The starting design is a 126-residue nanobody set against a helix of its target, a DUF2188 domain-containing protein from Kribbella. All structures and binding effects here are computed, not measured. Numbering runs sequentially along each chain, without an antibody scheme.

Target: MDARDVETFWDGAWMTRRVGCVEPFSRGGPRLKQICIGAEVARWAGVRHVIRNKDGTVEEINVYSPGPYPSRSPSHRLRPGDDRPS

Starting design: EVQLVESGGGVVQPGGSLRLSCAASGFTFSDYPMHWVRQAPGKGPEWVSSIFYSGLLTLYADSVKGRFTISRDNSKNTLYLQMNSLRPEDTALYYCARTRYFTGSFDFNEIEFDYSSQGTLVTVSS

A model of the two together, with the target as the first chain:
Amino acid sequence: MDARDVETFWDGAWMTRRVGCVEPFSRGGPRLKQICIGAEVARWAGVRHVIRNKDGTVEEINVYSPGPYPSRSPSHRLRPGDDRPS
Amino acid sequence: EVQLVESGGGVVQPGGSLRLSCAASGFTFSDYPMHWVRQAPGKGPEWVSSIFYSGLLTLYADSVKGRFTISRDNSKNTLYLQMNSLRPEDTALYYCARTRYFTGSFDFNEIEFDYSSQGTLVTVSS
């Protein structure tokens, strides 16, 4: 399992996390809500979305790659103030 | 021809409320996560909040949790920030931004934004 993957799983509630992180970035509500959230993050990050059953077994793995998005070249990492013209 | 145009800033007393808007054009708004960032006088930019494509996932800096609410209306290509219980330390230039990619972590101060608005000033003082 790749640490960059997104995982939707059950641990007393439905949760979604990056596999390499212990803490989920979203929790609660119906399973479908957490699946939708996981898919959106996985799509954005261009990683797999692993969907688990309550018993921990894998039900589904969805693969996302970034589609061709319009981009400005060069792209820059955001730093405080970097993309703020005066 | 991507444009992000914000509005709604102003002067307000502590405890007051403001609602910021960010109108987007020149791209498919619903295909992008959107963000609010602020820059206080004499300080660097600080990530405030993010919202994903559908609005189901919203994220907030600890300093604004419970007081600010991010939302979007994809049919109107508009991003919002409802700011309640405002404090003097919320005084800043607020701008909206679009991401193209986010790799690795949820450290939103390290996200690469490809477009941002010019900003609207929010001043919280008595």

Binder residues Pro33, Phe52, Tyr53, Phe102, Phe108 and Ile111 surround target Trp44. Binder Tyr53 and Ser54 hydrogen-bond to target Glu40, and binder Leu56 and Leu57 cover target Ile37. Salt bridges join binder Asp31 and Glu110 to target Arg43 and Arg77, respectively. Each trial modifies the best design so far, called the parent.

Trial 1 makes F106W, where the phenylalanine rests on target Arg18, Phe25 and Val41. Introduced into this binder, F106W is a large predicted improvement and is carried forward. The pose shifts, and the tryptophan meets target Arg18, Val41 and Ala45. Its broader ring probably fills this largely nonpolar patch better.

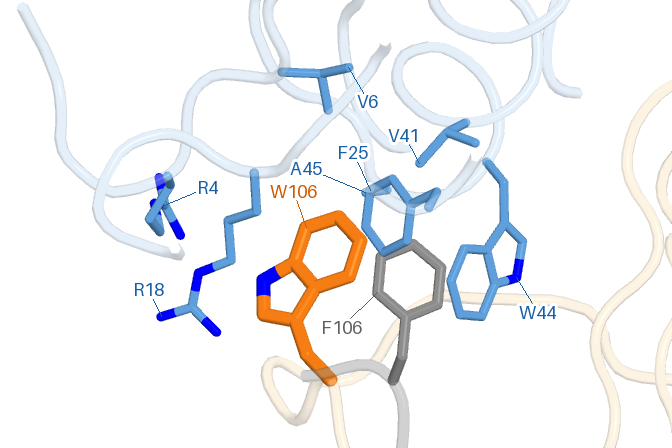
F106W, with the old side chain gray, the new one orange, and target residues including Arg18, Phe25, Val41 and Ala45 blue. Dashes in these pictures mark polar contacts in a single prediction; only those that persist from model to model count as bonds in the text.

Trial 2 combines L56F+W106Y+N109S. Binder Leu56 touches target Ile37, binder Trp106 touches target Arg18, Val41 and Ala45, and binder Asn109 has no stable contact. Our model estimates that the combination greatly diminishes binding. In a different pose, binder Phe56 adds target Cys36 and Glu40, while binder Tyr106 hydrogen-bonds to the backbone of target Arg4. New contacts thus need not mean a better design, though no single change can be blamed.

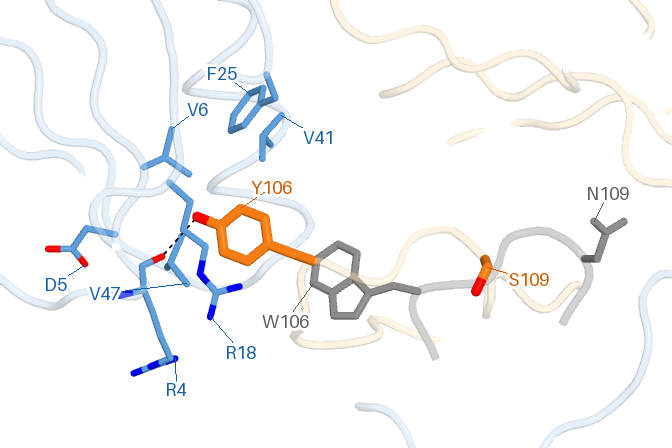
W106Y+N109S near target Arg4, Val6, Arg18 and Val41, with the parent overlaid on the new pose.

Trial 3 makes F52W+Y101N+W106Q. Binder Phe52 lies against target Glu40, Val41 and Trp44, binder Tyr101 against target Gly67 and Pro68, and binder Trp106 on the patch around target Val41. The variant is predicted to bind far less strongly. It has no reliable pose; crowding at position 52 or the loss of two aromatic rings could be responsible.

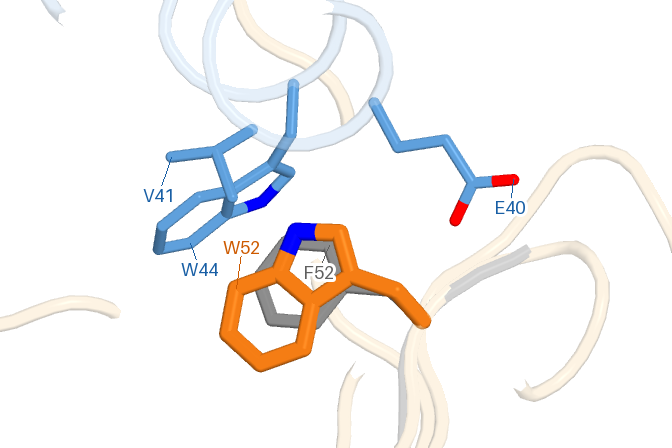
F52W placed on the parent's pose, beside target Glu40, Val41 and Trp44.

Trial 4, D31F, replaces the aspartate paired with target Arg43. With this modification, predicted affinity falls. The phenylalanine reaches target Tyr69 and Pro70, but the salt bridge disappears and binder Tyr101 leaves target Pro68. The added packing apparently does not repay those losses.

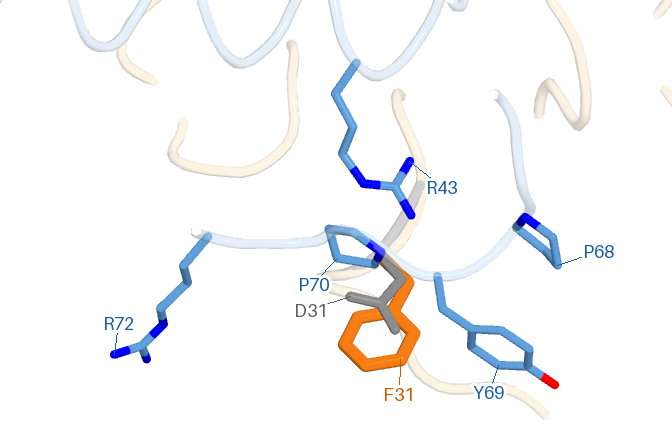
D31F with target Arg43, Pro68, Tyr69, Pro70 and Arg72.

Trial 5, Y101V, changes the tyrosine lying on target Gly67 and Pro68. With this change alone, the binder is expected to underperform the parent. The valine makes no lasting contact, and the pose shifts. Binder Trp106 gains interactions with target Arg4, Val6 and Arg18, but losing the hold on the target loop seems to matter more.

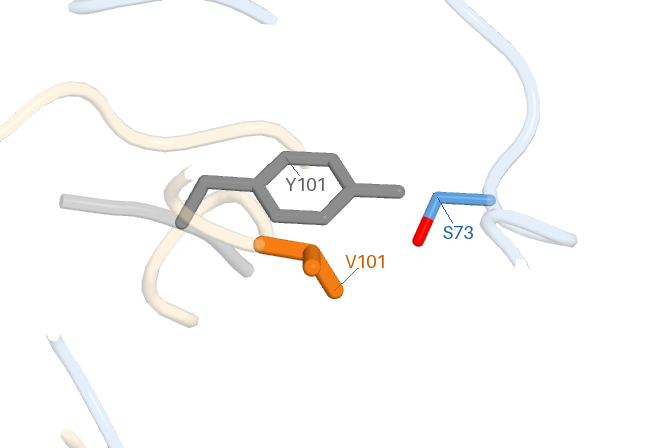
Y101V near target Ser73, with the parent overlaid on the new pose.

Trial 6, I111V, shortens a side chain that only grazes target Trp44. Against the parent, predicted binding is weaker. The valine loses that contact, the pose shifts, and binder Trp106 leaves target Ala45. Even a marginal contact may help position the binding loop.

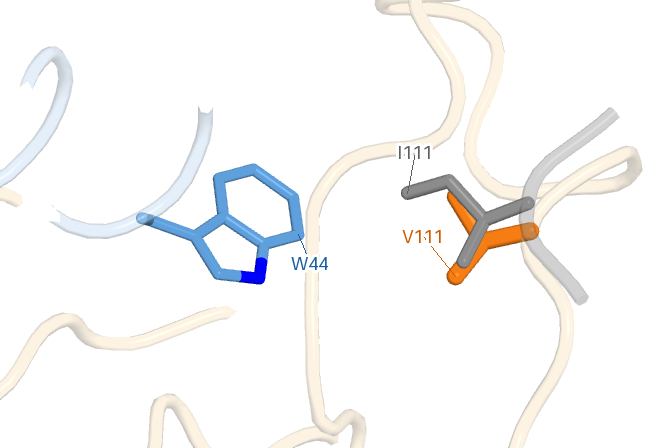
I111V beside target Trp44.

Trial 7 makes L57D, where the leucine covers target Phe25 and Ile37. The change is a large setback for predicted binding, and the model finds no dependable pose. A carboxylate is costly to bury and probably suits this hydrophobic surface poorly.

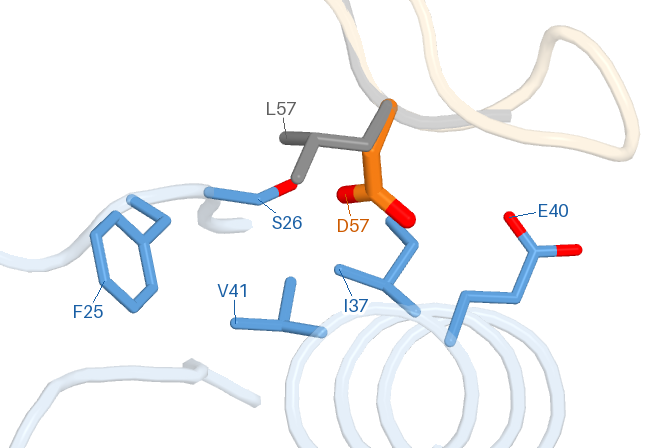
L57D placed on the parent's pose, near target Phe25, Ser26 and Ile37.

Trial 8, L59V, alters a leucine in light contact with target Phe25. Our model estimates that it diminishes binding. The valine has no consistent contact, suggesting that it is too short to reach the ring.

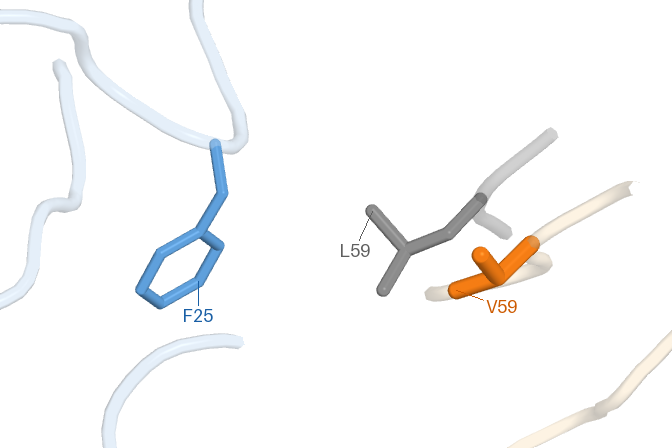
L59V beside target Phe25.

Trial 9 combines P33V+Y101V+F102Y. Binder Pro33 touches target Trp44, binder Tyr101 touches target Gly67 and Pro68, and binder Phe102 touches target Trp44 and Ala45. The variant is predicted to bind more strongly, and it becomes the parent.

In the shifted pose, binder Val33 and Tyr102 both lie against target Trp44, and the tyrosine forms a backbone-to-backbone hydrogen bond with it. The same tryptophan gains a hydrogen bond from binder Thr99 and firmer contact with binder Ile111. Binder Arg100 and Val101 meet target Tyr69 and Pro70, respectively. Since Y101V alone is unfavorable, the gain appears to need at least one of the other changes, perhaps to reseat the loop.

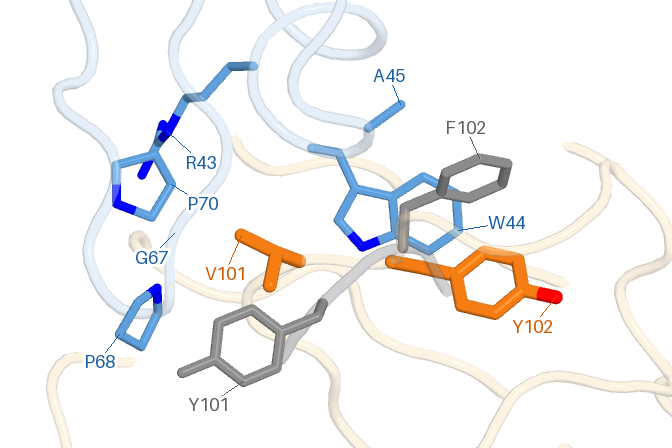
Y101V+F102Y with target Trp44, Ala45, Gly67, Pro68 and Pro70.

Trial 10 makes H35L+T99F+R100L. Binder His35 skims target Trp44, and binder Thr99 hydrogen-bonds to it. Binder Arg100 bonds to the backbone of target Pro68 and leans on target Tyr69. Predicted affinity falls sharply, leaving no trustworthy pose. The nonpolar replacements cannot make side-chain hydrogen bonds, which may contribute, but their effects are not separated.

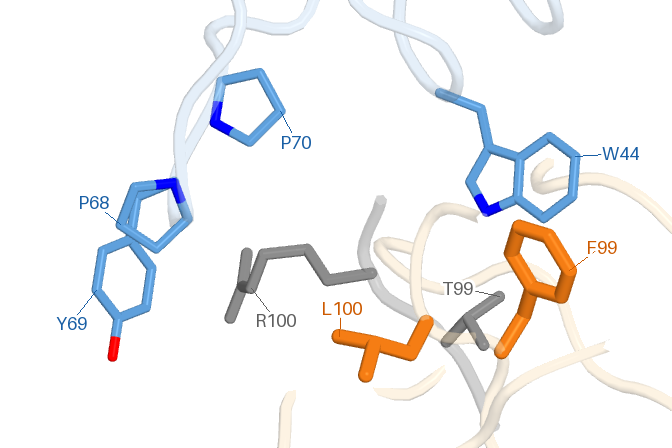
T99F+R100L placed on the parent's pose, with target Trp44, Pro68, Tyr69 and Pro70.

Trial 11, G104N, adds a side chain at a position with no stable target contact. With it, the binder is expected to trail the parent. The asparagine also finds no partner, but the pose shifts. Binder Tyr102 replaces Arg100 against target Tyr69, and binder Trp106 trades target Phe25 for Ala45. Glycine may allow a more suitable loop shape.

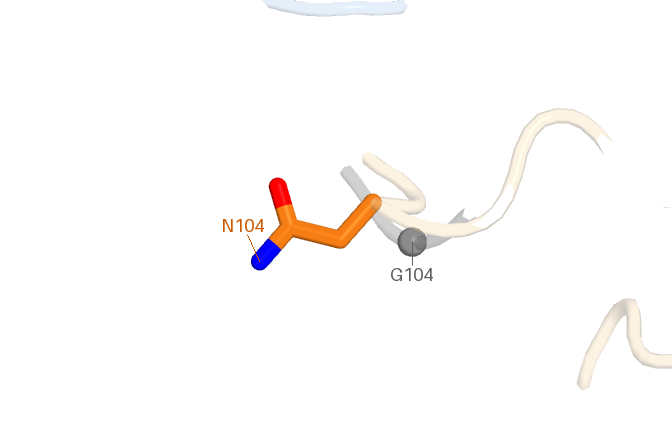
G104N with the parent overlaid on the new pose and no target residue close enough to draw.

Trial 12, V33P+Y102F+W106F, restores three starting residues at positions that all contact target Trp44 in the parent. By comparison, modelled binding is far weaker. Binder Pro33 and Phe106 still touch that tryptophan, but binder Phe102 only brushes it, and its hydrogen bonds with binder positions 99 and 102 vanish. New contacts elsewhere, including a salt bridge from binder Glu112 to target Arg77, apparently cannot compensate.

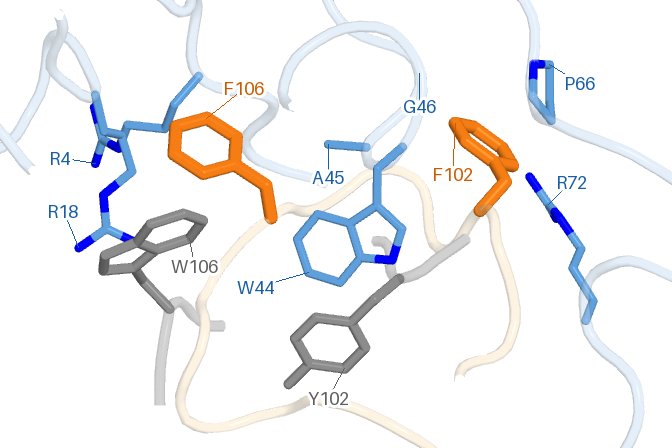
Y102F+W106F near target Arg18, Trp44 and Ala45, with the parent overlaid on the new pose.

Trial 13, F52V, replaces the ring spanning target Glu40, Val41 and Trp44. This is a large setback for computed binding, and no reliable pose emerges. Valine probably leaves a gap against the target helix.

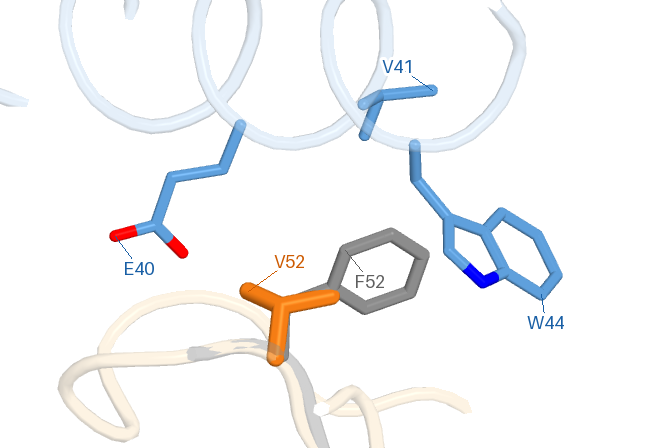
F52V placed on the parent's pose, beside target Glu40, Val41 and Trp44.

Trial 14, V33L, enlarges a side chain that abuts target Trp44. Our model estimates that it greatly diminishes binding. Leucine keeps the contact, but the pose shifts, binder Thr99 and Tyr102 lose their hydrogen bonds to the tryptophan, and binder Arg100 leaves target Tyr69. The extra bulk likely disturbs a close fit.

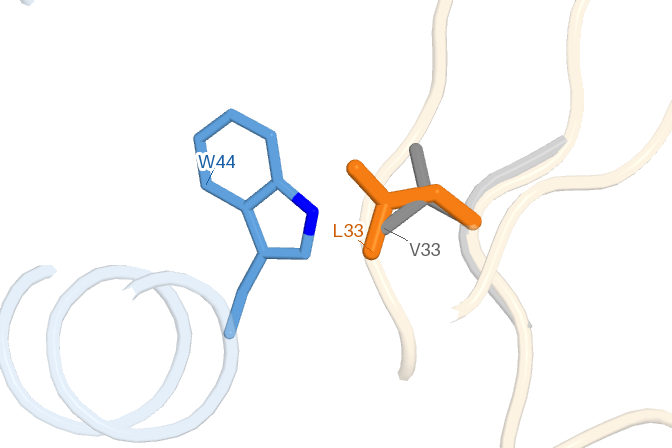
V33L beside target Trp44, with the parent overlaid on the new pose.

Trial 15 repeats I111V, now with the isoleucine seated against target Trp44. The variant is predicted to bind less strongly. Again the valine loses contact and the pose shifts, supporting a need for isoleucine's reach.

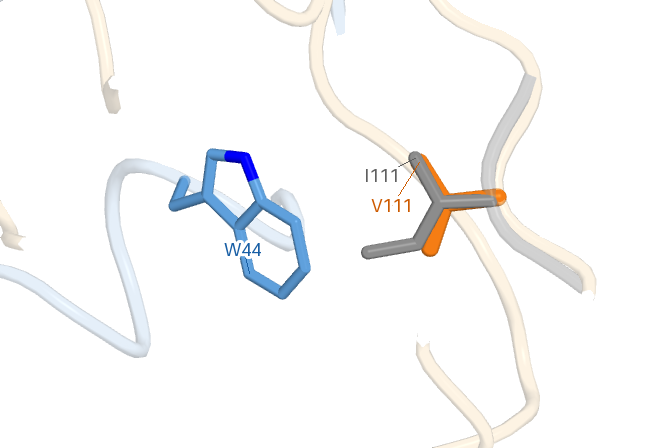
I111V next to target Trp44.

Trial 16 combines Y102R+W106Y+F108L. All three old residues touch target Trp44, and binder Trp106 also covers target Arg18, Phe25 and Val41. Predicted affinity falls. Binder Arg102 keeps the backbone bond and binder Leu108 stays on target Trp44, but binder Tyr106 merely grazes target Arg18. The new arginine also lies near that target arginine, so both repulsion and lost packing may contribute.

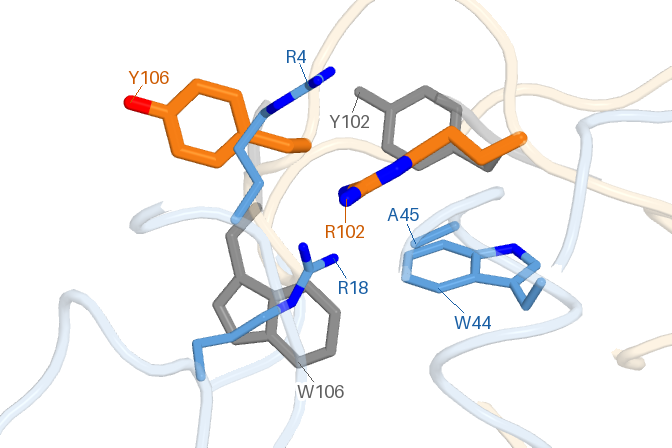
Y102R+W106Y near target Arg4, Arg18, Trp44 and Ala45, with the parent overlaid on the new pose.

Trial 17 isolates F108L, replacing a ring that rests on target Trp44. With it, the binder is expected to fall far below the parent. Leucine retains the contact, but the pose shifts and binder Arg100 leaves target Tyr69. An aromatic partner may brace the tryptophan better. The contacts do not explain why this change fares worse alone than in trial 16.

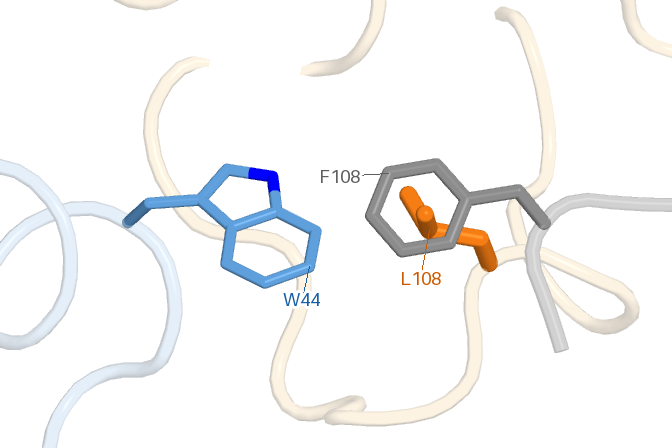
F108L beside target Trp44, with the parent overlaid on the new pose.

Trial 18, E110K, reverses the charge of a residue that has no persistent target contact in the parent. Predicted binding is stronger, and the change is kept. The lysine has no steady partner either, but in the shifted pose binder Val101 gains target Pro68 and binder Thr103 forms a backbone-to-backbone hydrogen bond with target Asp2. The benefit appears indirect, and the contacts do not show how lysine produces it.

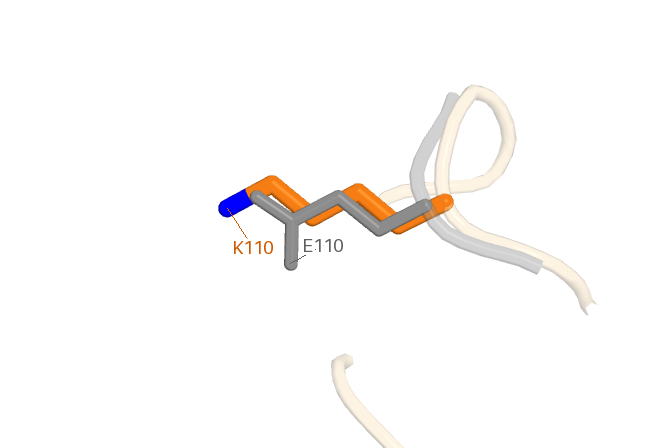
E110K, with no target residue close enough to draw.

The best design carries P33V+Y101V+F102Y+F106W+E110K. It is predicted to bind far better than the start, with a confidently modelled interface.

Final design: EVQLVESGGGVVQPGGSLRLSCAASGFTFSDYVMHWVRQAPGKGPEWVSSIFYSGLLTLYADSVKGRFTISRDNSKNTLYLQMNSLRPEDTALYYCARTRVYTGSWDFNKIEFDYSSQGTLVTVSS

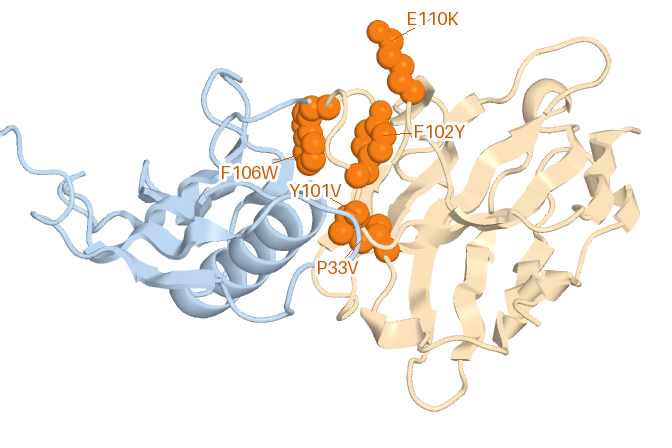
The final complex, with the target pale blue, the binder pale orange and the changed side chains as orange spheres.

The predictions favor a binder that encloses target Trp44. On the binder, that means phenylalanines at 52 and 108, isoleucine at 111, valine rather than leucine at 33, and hydrogen bonds from Thr99 and the Tyr102 backbone. They also favor tryptophan at 106 over target Arg18, Phe25 and Val41, leucines at 57 and 59 near target Phe25, and aspartate at 31 opposite target Arg43. Binder Tyr53 and Ser54 hold target Glu40 in both the starting and final designs, though neither is varied. Away from direct contact, binder Gly104 and Lys110 are preferred to the alternatives tried. The changes to avoid are those that shrink the aromatic core, put charge on the hydrophobic patch at target Phe25 and Ile37, or gain peripheral contacts at the expense of the hydrogen bonds to target Trp44.